How does a small protein grip a strand whose side chains mix greasy and charged groups, with a helix lying alongside? Backbone groups need hydrogen-bond partners, nonpolar surfaces favor being covered, and charges are costly to take out of water. This is the problem posed by a site on the bacterial hydrogenase maturation factor HypA, approached here with a 63-residue minibinder. All complex structures are predicted, and effects on binding are judged from those models, not measured.

The target: MHELGVVIEVVKTVEKVAVEQQLTKIDTVILQIGELSSMIPRYVEQCYPAAVDGTILEGTNLKIEVLPGNALCKECNKVFNLIQNNSKCPHCGSNDFEIISGREFFIKEIVAY

The starting binder: MKRIRFFDVPPEDAEAFLERVREAIKKKPNPDDYSITVSFDPDTGLFRILVADKSGREVIDIQ

Folding the sequences together gives this model.
């Protein structure tokens, strides 16, 4: 897993945005990570101090929102949470589904001065 | 204090999403506090729409 490299890319993105938006100090970075993502929130939190040291994000608050892993059942067309239902549609019992969310890794928002 | 909301949108959805952002801003009491920046990220293949709120109010709700 390369959470450190992904956090470094987040830093680069925020630095670019800070120049574009003429920001002087970043207070908070809010990320969204899907529960089906290979990026583990705990590991992202652990890598963050090292990745931001010496950058515009040094000393900032990191917040992570975990997004649900949802699937569309191909048999009955109903949406269900994949993890909570052990990968089976709770309505019809089918295991034929399409994942529609839960693989995200996004910067949601930054708060700055 | 500023809040800058990021939206990463597939190219096929970007125009429709941007229109929804514009409509949401028009409904705010102070539309002039908001600005929109659009860019394309070739590494992800997504458009990035930035919505900046100079007032630091709550996040824009986009449908």

In the starting model, the binder's first strand pairs with the target strand running from Ile107 to Tyr113. Binder Lys2, Ile4 and Phe6 make backbone hydrogen bonds with target Ala112, Ile110 and Lys108, respectively. The binder also reaches the target's helix at Val17 and Gln21, and its loop residue Leu23. Every replacement below is made in the binder, on the best design so far, called the incumbent.

Q: Asp32 sits in a binder loop, with no steady target contact. What does D32E do?

A: The design ranks about level with the incumbent and is set aside. Glu32 also has no steady contact, so the same charge on a longer arm probably changes little.

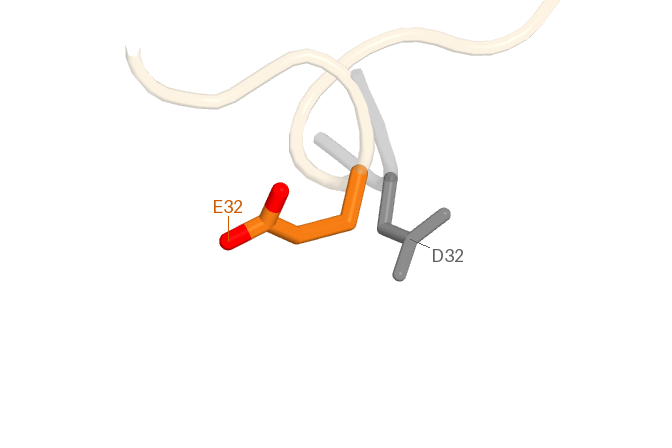
D32E, with no target residue near enough to draw; in close-ups the old side chain is gray, the new one orange and target residues blue. The close-ups each come from a single predicted structure, whose polar contacts are dashed; the text counts only contacts that most of the models share.

Q: Arg5, in the first strand, lies against target Lys108 and hydrogen-bonds to its backbone. Ile25, in the binder's helix, has no steady target contact. What about R5P/I25V?

A: It ranks far lower, and the complex can no longer be modelled with confidence. Proline lacks a backbone NH and fits poorly in a strand, making it the likelier cause, though Val25 is not tested separately.

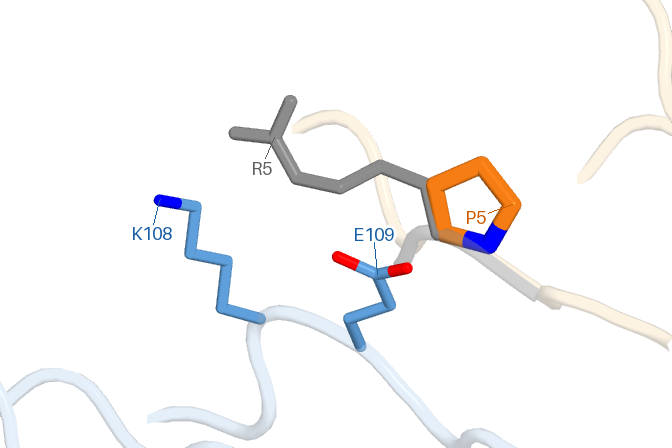
R5P beside target Lys108 and Glu109.

Q: Leu50, in the third strand, rests on target Val17, while loop residue Val59 grazes target Glu109. How does L50G/V59A fare?

A: The pair is predicted to weaken binding. Ala59 still grazes Glu109, but Gly50 loses Val17, and the first strand gives up some contacts with target Lys108 and Ile110. Removing leucine plausibly uncovers a nonpolar patch and loosens the binder's sheet, although either replacement could contribute.

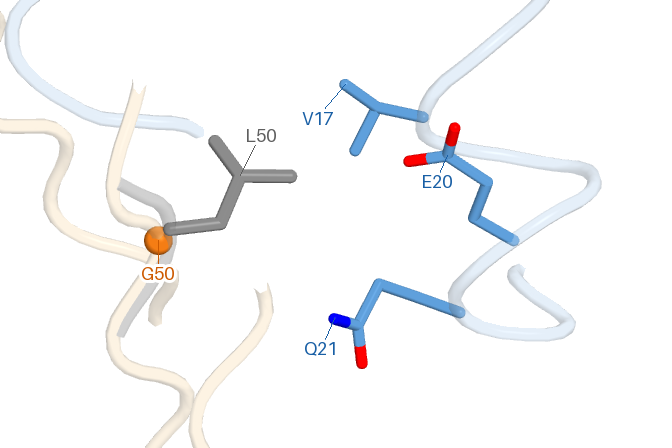
L50G with target Val17, Glu20 and Gln21.

Q: Besides pairing with target Ala112, Lys2 touches target Leu23 and hydrogen-bonds to the backbone of target Gln21. What follows from K2R?

A: The ranking hardly moves, and Lys2 stays. Arg2 reproduces those contacts, as one long cation might for another, and binder Arg5 now also touches target Glu109.

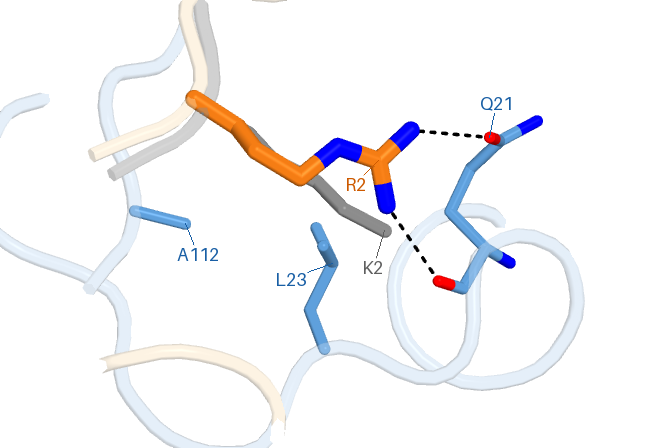
K2R near target Gln21, Leu23 and Ala112.

Q: Met1, at the binder's tip, lies across target Val111 and Tyr113. What happens with M1V?

A: Predicted binding is essentially unchanged, so the incumbent stands. The shorter Val1 keeps Tyr113 but loses Val111, suggesting that this terminal contact adds little.

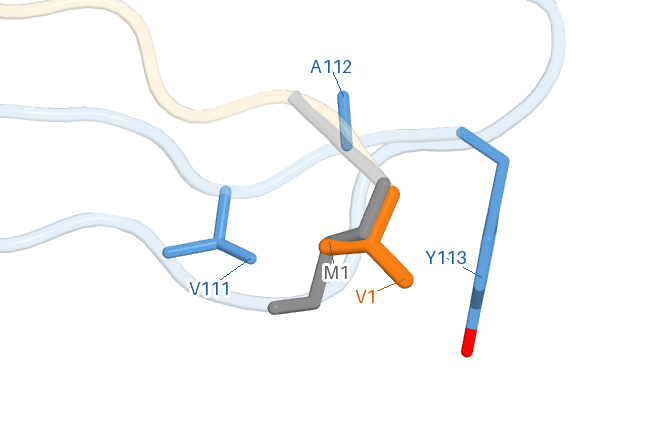
M1V with target Val111, Ala112 and Tyr113.

Q: Val59 only brushes target Glu109 from its loop. What comes of V59N?

A: This design ranks higher and becomes the incumbent. Asn59 still only brushes Glu109, and binder Ile4 slips away from target Gln21 and Leu23, so the contacts do not explain the gain. A polar amide may simply suit an exposed loop near a carboxylate.

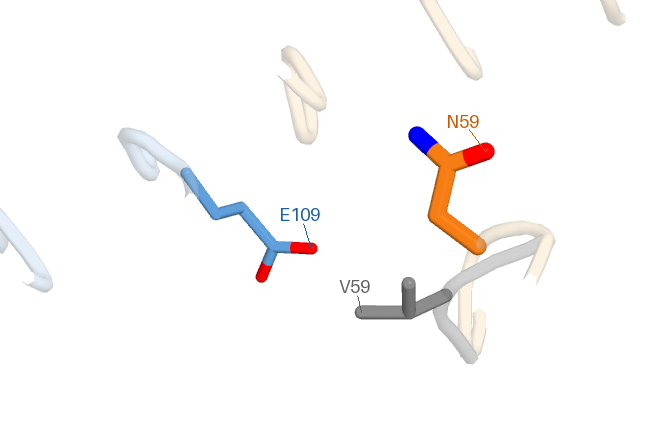
V59N beside target Glu109.

Q: Asp61, in the binder's closing loop, has no steady target contact. What does D61E bring?

A: It ranks about the same and is not kept. Glu61 just reaches target Lys108, apparently too glancingly for the opposite charges to matter.

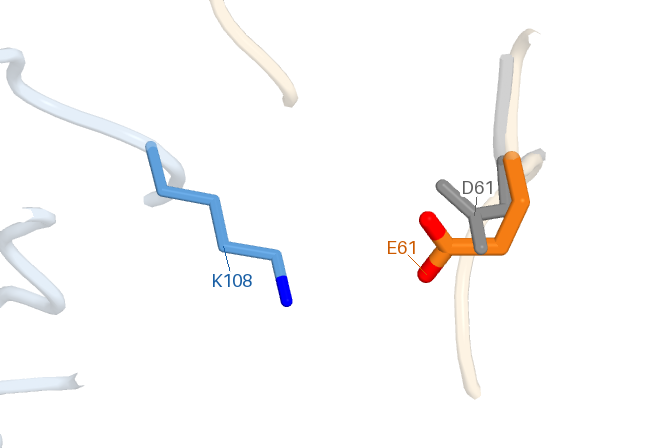
D61E near target Lys108.

Q: Met1 covers target Val111 and Tyr113, and Lys2 hydrogen-bonds to the backbones of target Gln21 and Ala112. What about M1F/K2E?

A: The design falls far lower in rank, with no reliable placement on the target. A glutamate side chain cannot donate a hydrogen bond to a backbone carbonyl and may be repelled by it, while a rigid ring may fit the tip poorly. The two effects cannot be separated.

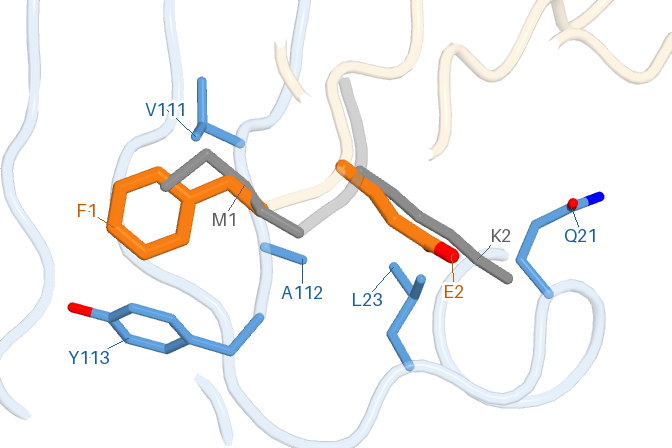
M1F/K2E with target Gln21, Leu23, Val111, Ala112 and Tyr113.

Q: In the first strand, Arg3 forms a salt bridge with target Glu109 and touches target Val111. Phe6 nestles among target Val17, Ile107, Lys108 and Ile110. How does R3N/F6Y do?

A: It is predicted to weaken binding greatly, and the binder's position becomes uncertain. Asparagine cannot make the salt bridge, and tyrosine would bring a hydroxyl into largely nonpolar surroundings. Either could be responsible.

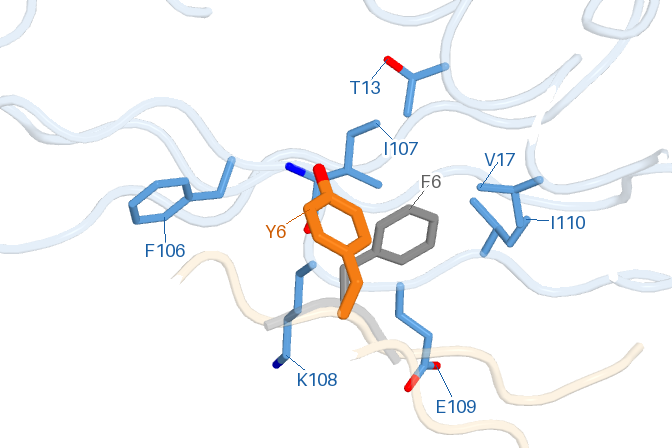
F6Y overlaid on the earlier design's pose, near target Thr13, Val17, Ile107 and Ile110.

Q: Arg3 pairs with the charge of target Glu109, and Arg5 hydrogen-bonds to the backbone of target Lys108. What is the effect of R3A/R5E?

A: This ranks far below the incumbent, without a trustworthy model of the complex. Together the replacements remove two positive charges and add a negative one near Glu109, plausibly turning attraction into repulsion.

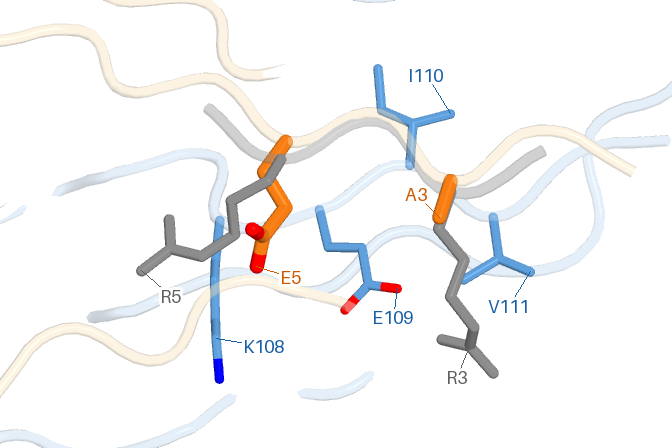
R3A/R5E opposite target Lys108, Glu109, Ile110 and Val111.

Q: Lys2 reaches the backbone of target Gln21, and Phe6 sits between the target's helix and strand. What does K2S/F6M do?

A: The ranking is much the same, and neither replacement is kept. Both positions preserve their backbone pairing. Ser2 loses Gln21, while Met6 touches target Thr13 and Ile107 but leaves Val17 and Ile110. Binder Ile4 trades target Ile110 for Gln21 and Leu23. Neither the lysine nor the ring seems essential, perhaps because the interface can repack.

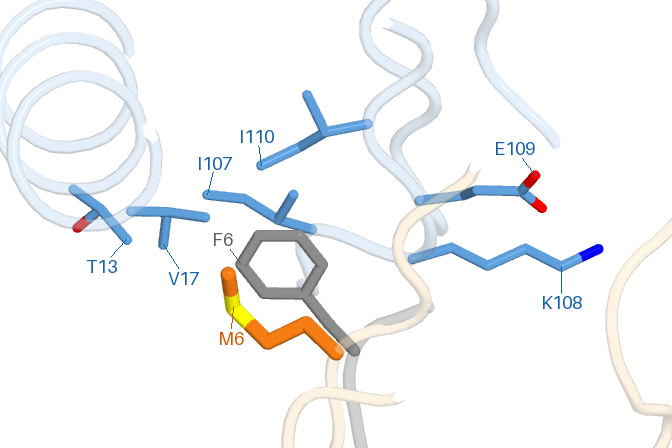
F6M among target Thr13, Val17, Ile107 and Ile110.

Q: Lys2 hydrogen-bonds to target Gln21 and Ala112, whereas Phe47, in the third strand, has no steady target contact. What about K2V/F47Y?

A: The pair is predicted to strengthen binding and joins Asn59 in the new incumbent. Val2 gives up Gln21 but keeps the backbone bond to Ala112 and now packs against that residue. Binder Ile4 regains target Gln21 and Leu23, and Arg5 touches target Glu109. Valine's preference for strands may steady the pairing. Tyr47 makes no steady contact, but could help through the binder's fold.

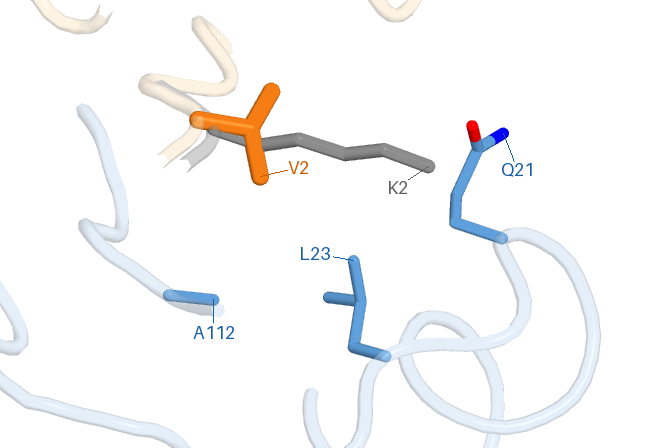
K2V with target Gln21, Leu23 and Ala112.

Q: Ile4, in the middle of the first strand, fits against target Gln21, Leu23 and Ile110. What follows from I4T?

A: The design ranks lower. Thr4 keeps the backbone bond to Ile110 but loses the side-chain packing, and binder Val2 no longer packs against target Ala112. Threonine is branched like isoleucine, so the likely shortfall is in size and nonpolar surface.

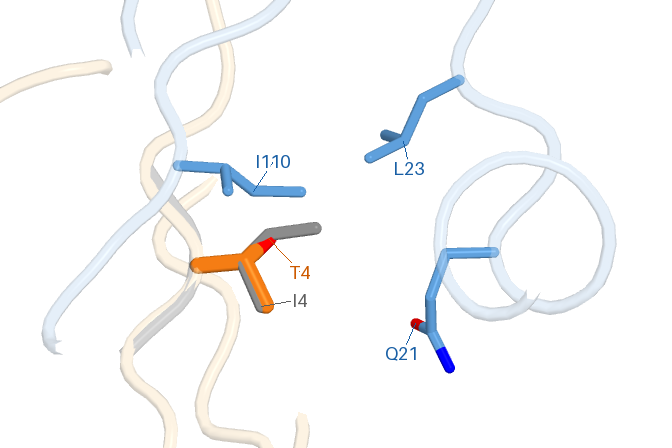
I4T facing target Gln21, Leu23 and Ile110.

Q: Arg3 contacts target Glu109 and Val111, and Leu50 now rests on both Val17 and Gln21 of the target's helix. How does R3L/L50T fare?

A: Weaker binding is predicted. Leu3 keeps Val111 but forfeits the salt bridge, Thr50 loses the helix, and binder Val2 loosens from target Ala112. A new contact between binder Asp8 and target Phe106 does not compensate. Lost charge pairing and lost nonpolar cover are both plausible causes.

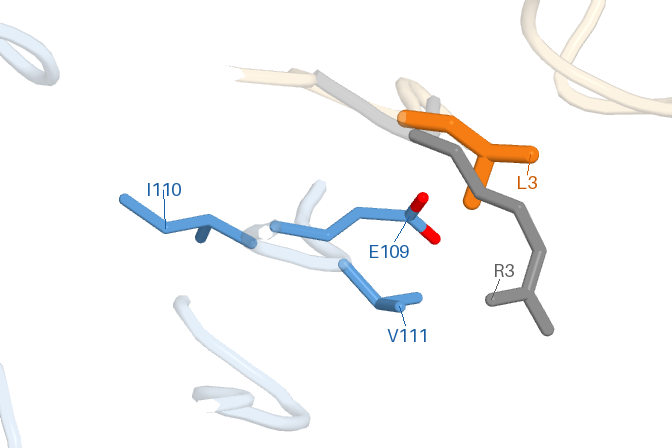
R3L near target Glu109, Ile110 and Val111.

Q: Phe6 touches target Val17, Ile107, Lys108 and Ile110. What happens with F6L?

A: It ranks roughly level, and Phe6 stays. Leu6 retains Val17, Ile107 and the backbone bond to Lys108. Binder Ile4 shifts from target Ile110 to Val17, and binder Thr37 loses its hydrogen bond to target Gln21. As with methionine, a sizeable nonpolar side chain seems sufficient.

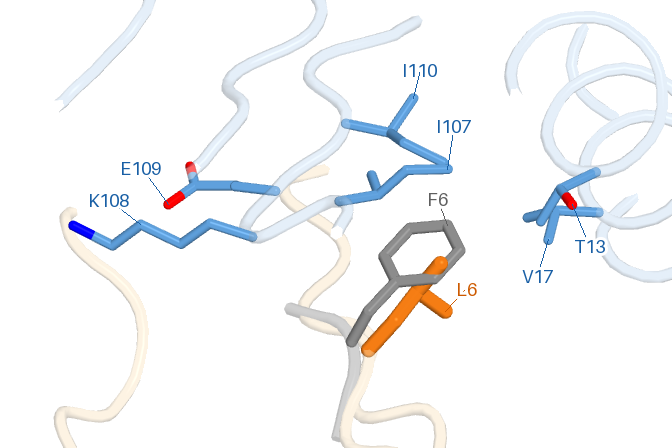
F6L with target Thr13, Val17, Ile107 and Ile110.

Q: Arg5 lies against target Lys108 and Glu109 and hydrogen-bonds to the Lys108 backbone. Ala52, in the third strand, has no steady target contact. What does R5G/A52R do?

A: It ranks higher, and both replacements enter the incumbent. Gly5 has only faint contact, but Arg52 hydrogen-bonds to target Gln21, including its backbone. Binder Asn59 and Ile60 now settle against target Glu109, with Ile60 adding a backbone hydrogen bond. Arginine may anchor the helix side while glycine makes room for the closing loop, though neither is tested alone. Since Arg5 is dispensable here, the earlier losses with proline and glutamate may reflect what those residues introduced, or the replacements accompanying them.

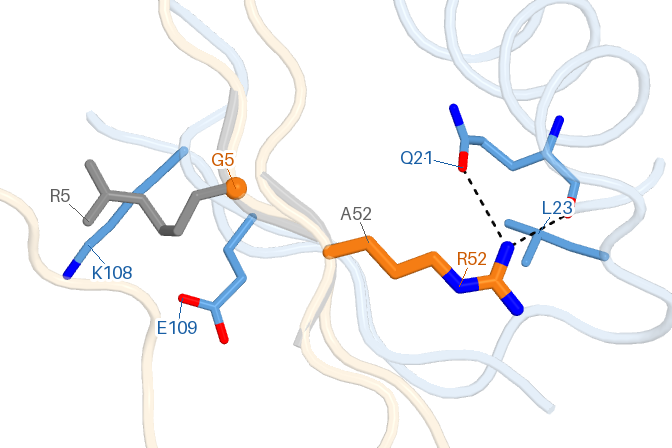
R5G/A52R with target Gln21, Leu23, Lys108 and Glu109.

Q: Asp61 still has no steady target contact. What does D61E do in this incumbent?

A: This time it is predicted to weaken binding. Glu61 again grazes target Lys108, but binder Asn59 and Ile60 lose their hold on target Glu109. The longer side chain may displace a loop that now contributes to the interface, which would explain why the same replacement was neutral before.

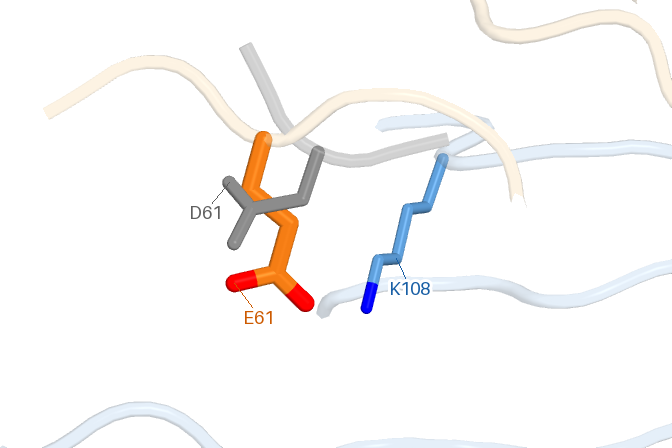
D61E beside target Lys108.

Q: Glu15 is in the binder's helix and Asp53 in its third strand, and neither steadily touches the target. What about E15P/D53N?

A: The design ranks far lower. Neither new residue makes steady contact, yet binder Leu50 loses target Gln21, and the closing loop loses part of its grip on target Glu109. The effect is probably transmitted through the binder's fold.

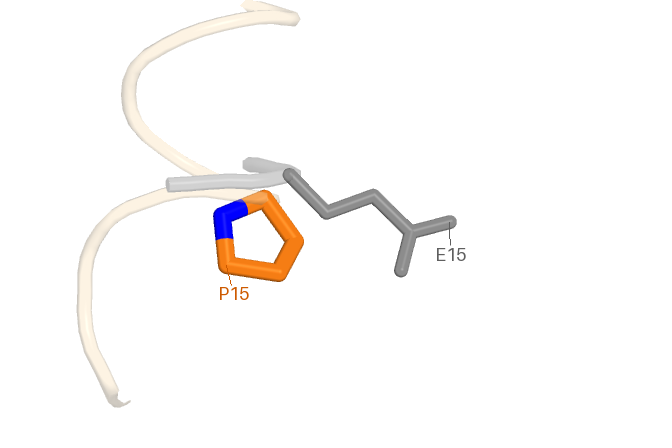
E15P, with no target residue close enough to draw.

Q: Glu15 makes no steady contact from the helix. What does E15P do alone?

A: It too ranks far lower, so proline is sufficient for a large loss without D53N. The only contact lost is binder Ile60 against target Glu109, which hardly explains so much. Proline may distort the helix that supports the binding strands.

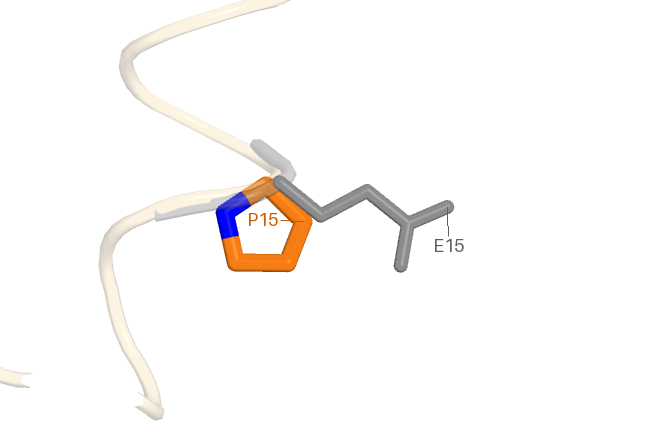
E15P, with the earlier binder overlaid on the new pose and no target residue near enough to draw.

The best design overall is therefore the last incumbent, K2V/R5G/F47Y/A52R/V59N. It ranks far higher than the starting binder, and its interface is predicted with confidence.

Its sequence: MVRIGFFDVPPEDAEAFLERVREAIKKKPNPDDYSITVSFDPDTGLYRILVRDKSGRENIDIQ

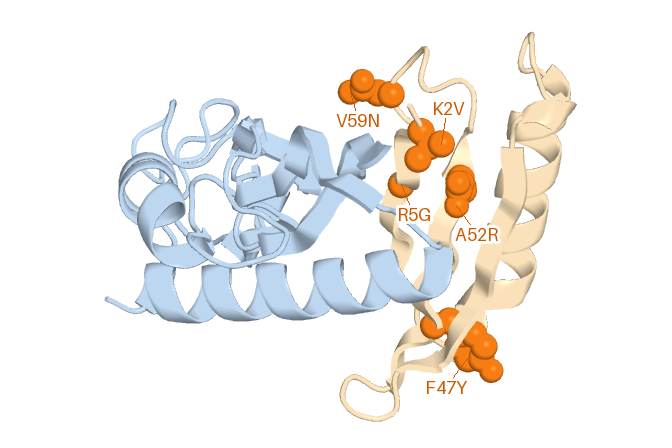
The final complex, with the target pale blue, the binder pale orange and the side chains that differ from the start as orange spheres.

What, then, does HypA want? The predictions favor a binder strand whose positions 2, 4 and 6 pair with the backbones of target Ala112, Ile110 and Lys108. Position 4 calls for nonpolar bulk such as isoleucine. Position 6 accepts phenylalanine, leucine or methionine, and position 2 is fairly tolerant, with valine in the best design. Arg3 against target Glu109 and Leu50 against target Val17 and Gln21 look worth keeping: every design replacing either ranks lower, although each also carries a second replacement.

Around this core, the models favor hydrogen bonds to target Gln21, supplied by binder Thr37 and Arg52, and a closing loop that meets target Glu109 through Asn59 and Ile60, with glycine at position 5 and aspartate at 61. They disfavor a small polar residue at position 4 and proline in the supporting helix. On the less certain evidence of paired replacements, they also discourage proline in the pairing strand, glutamate at position 2 or 5, phenylalanine at position 1 and tyrosine at position 6.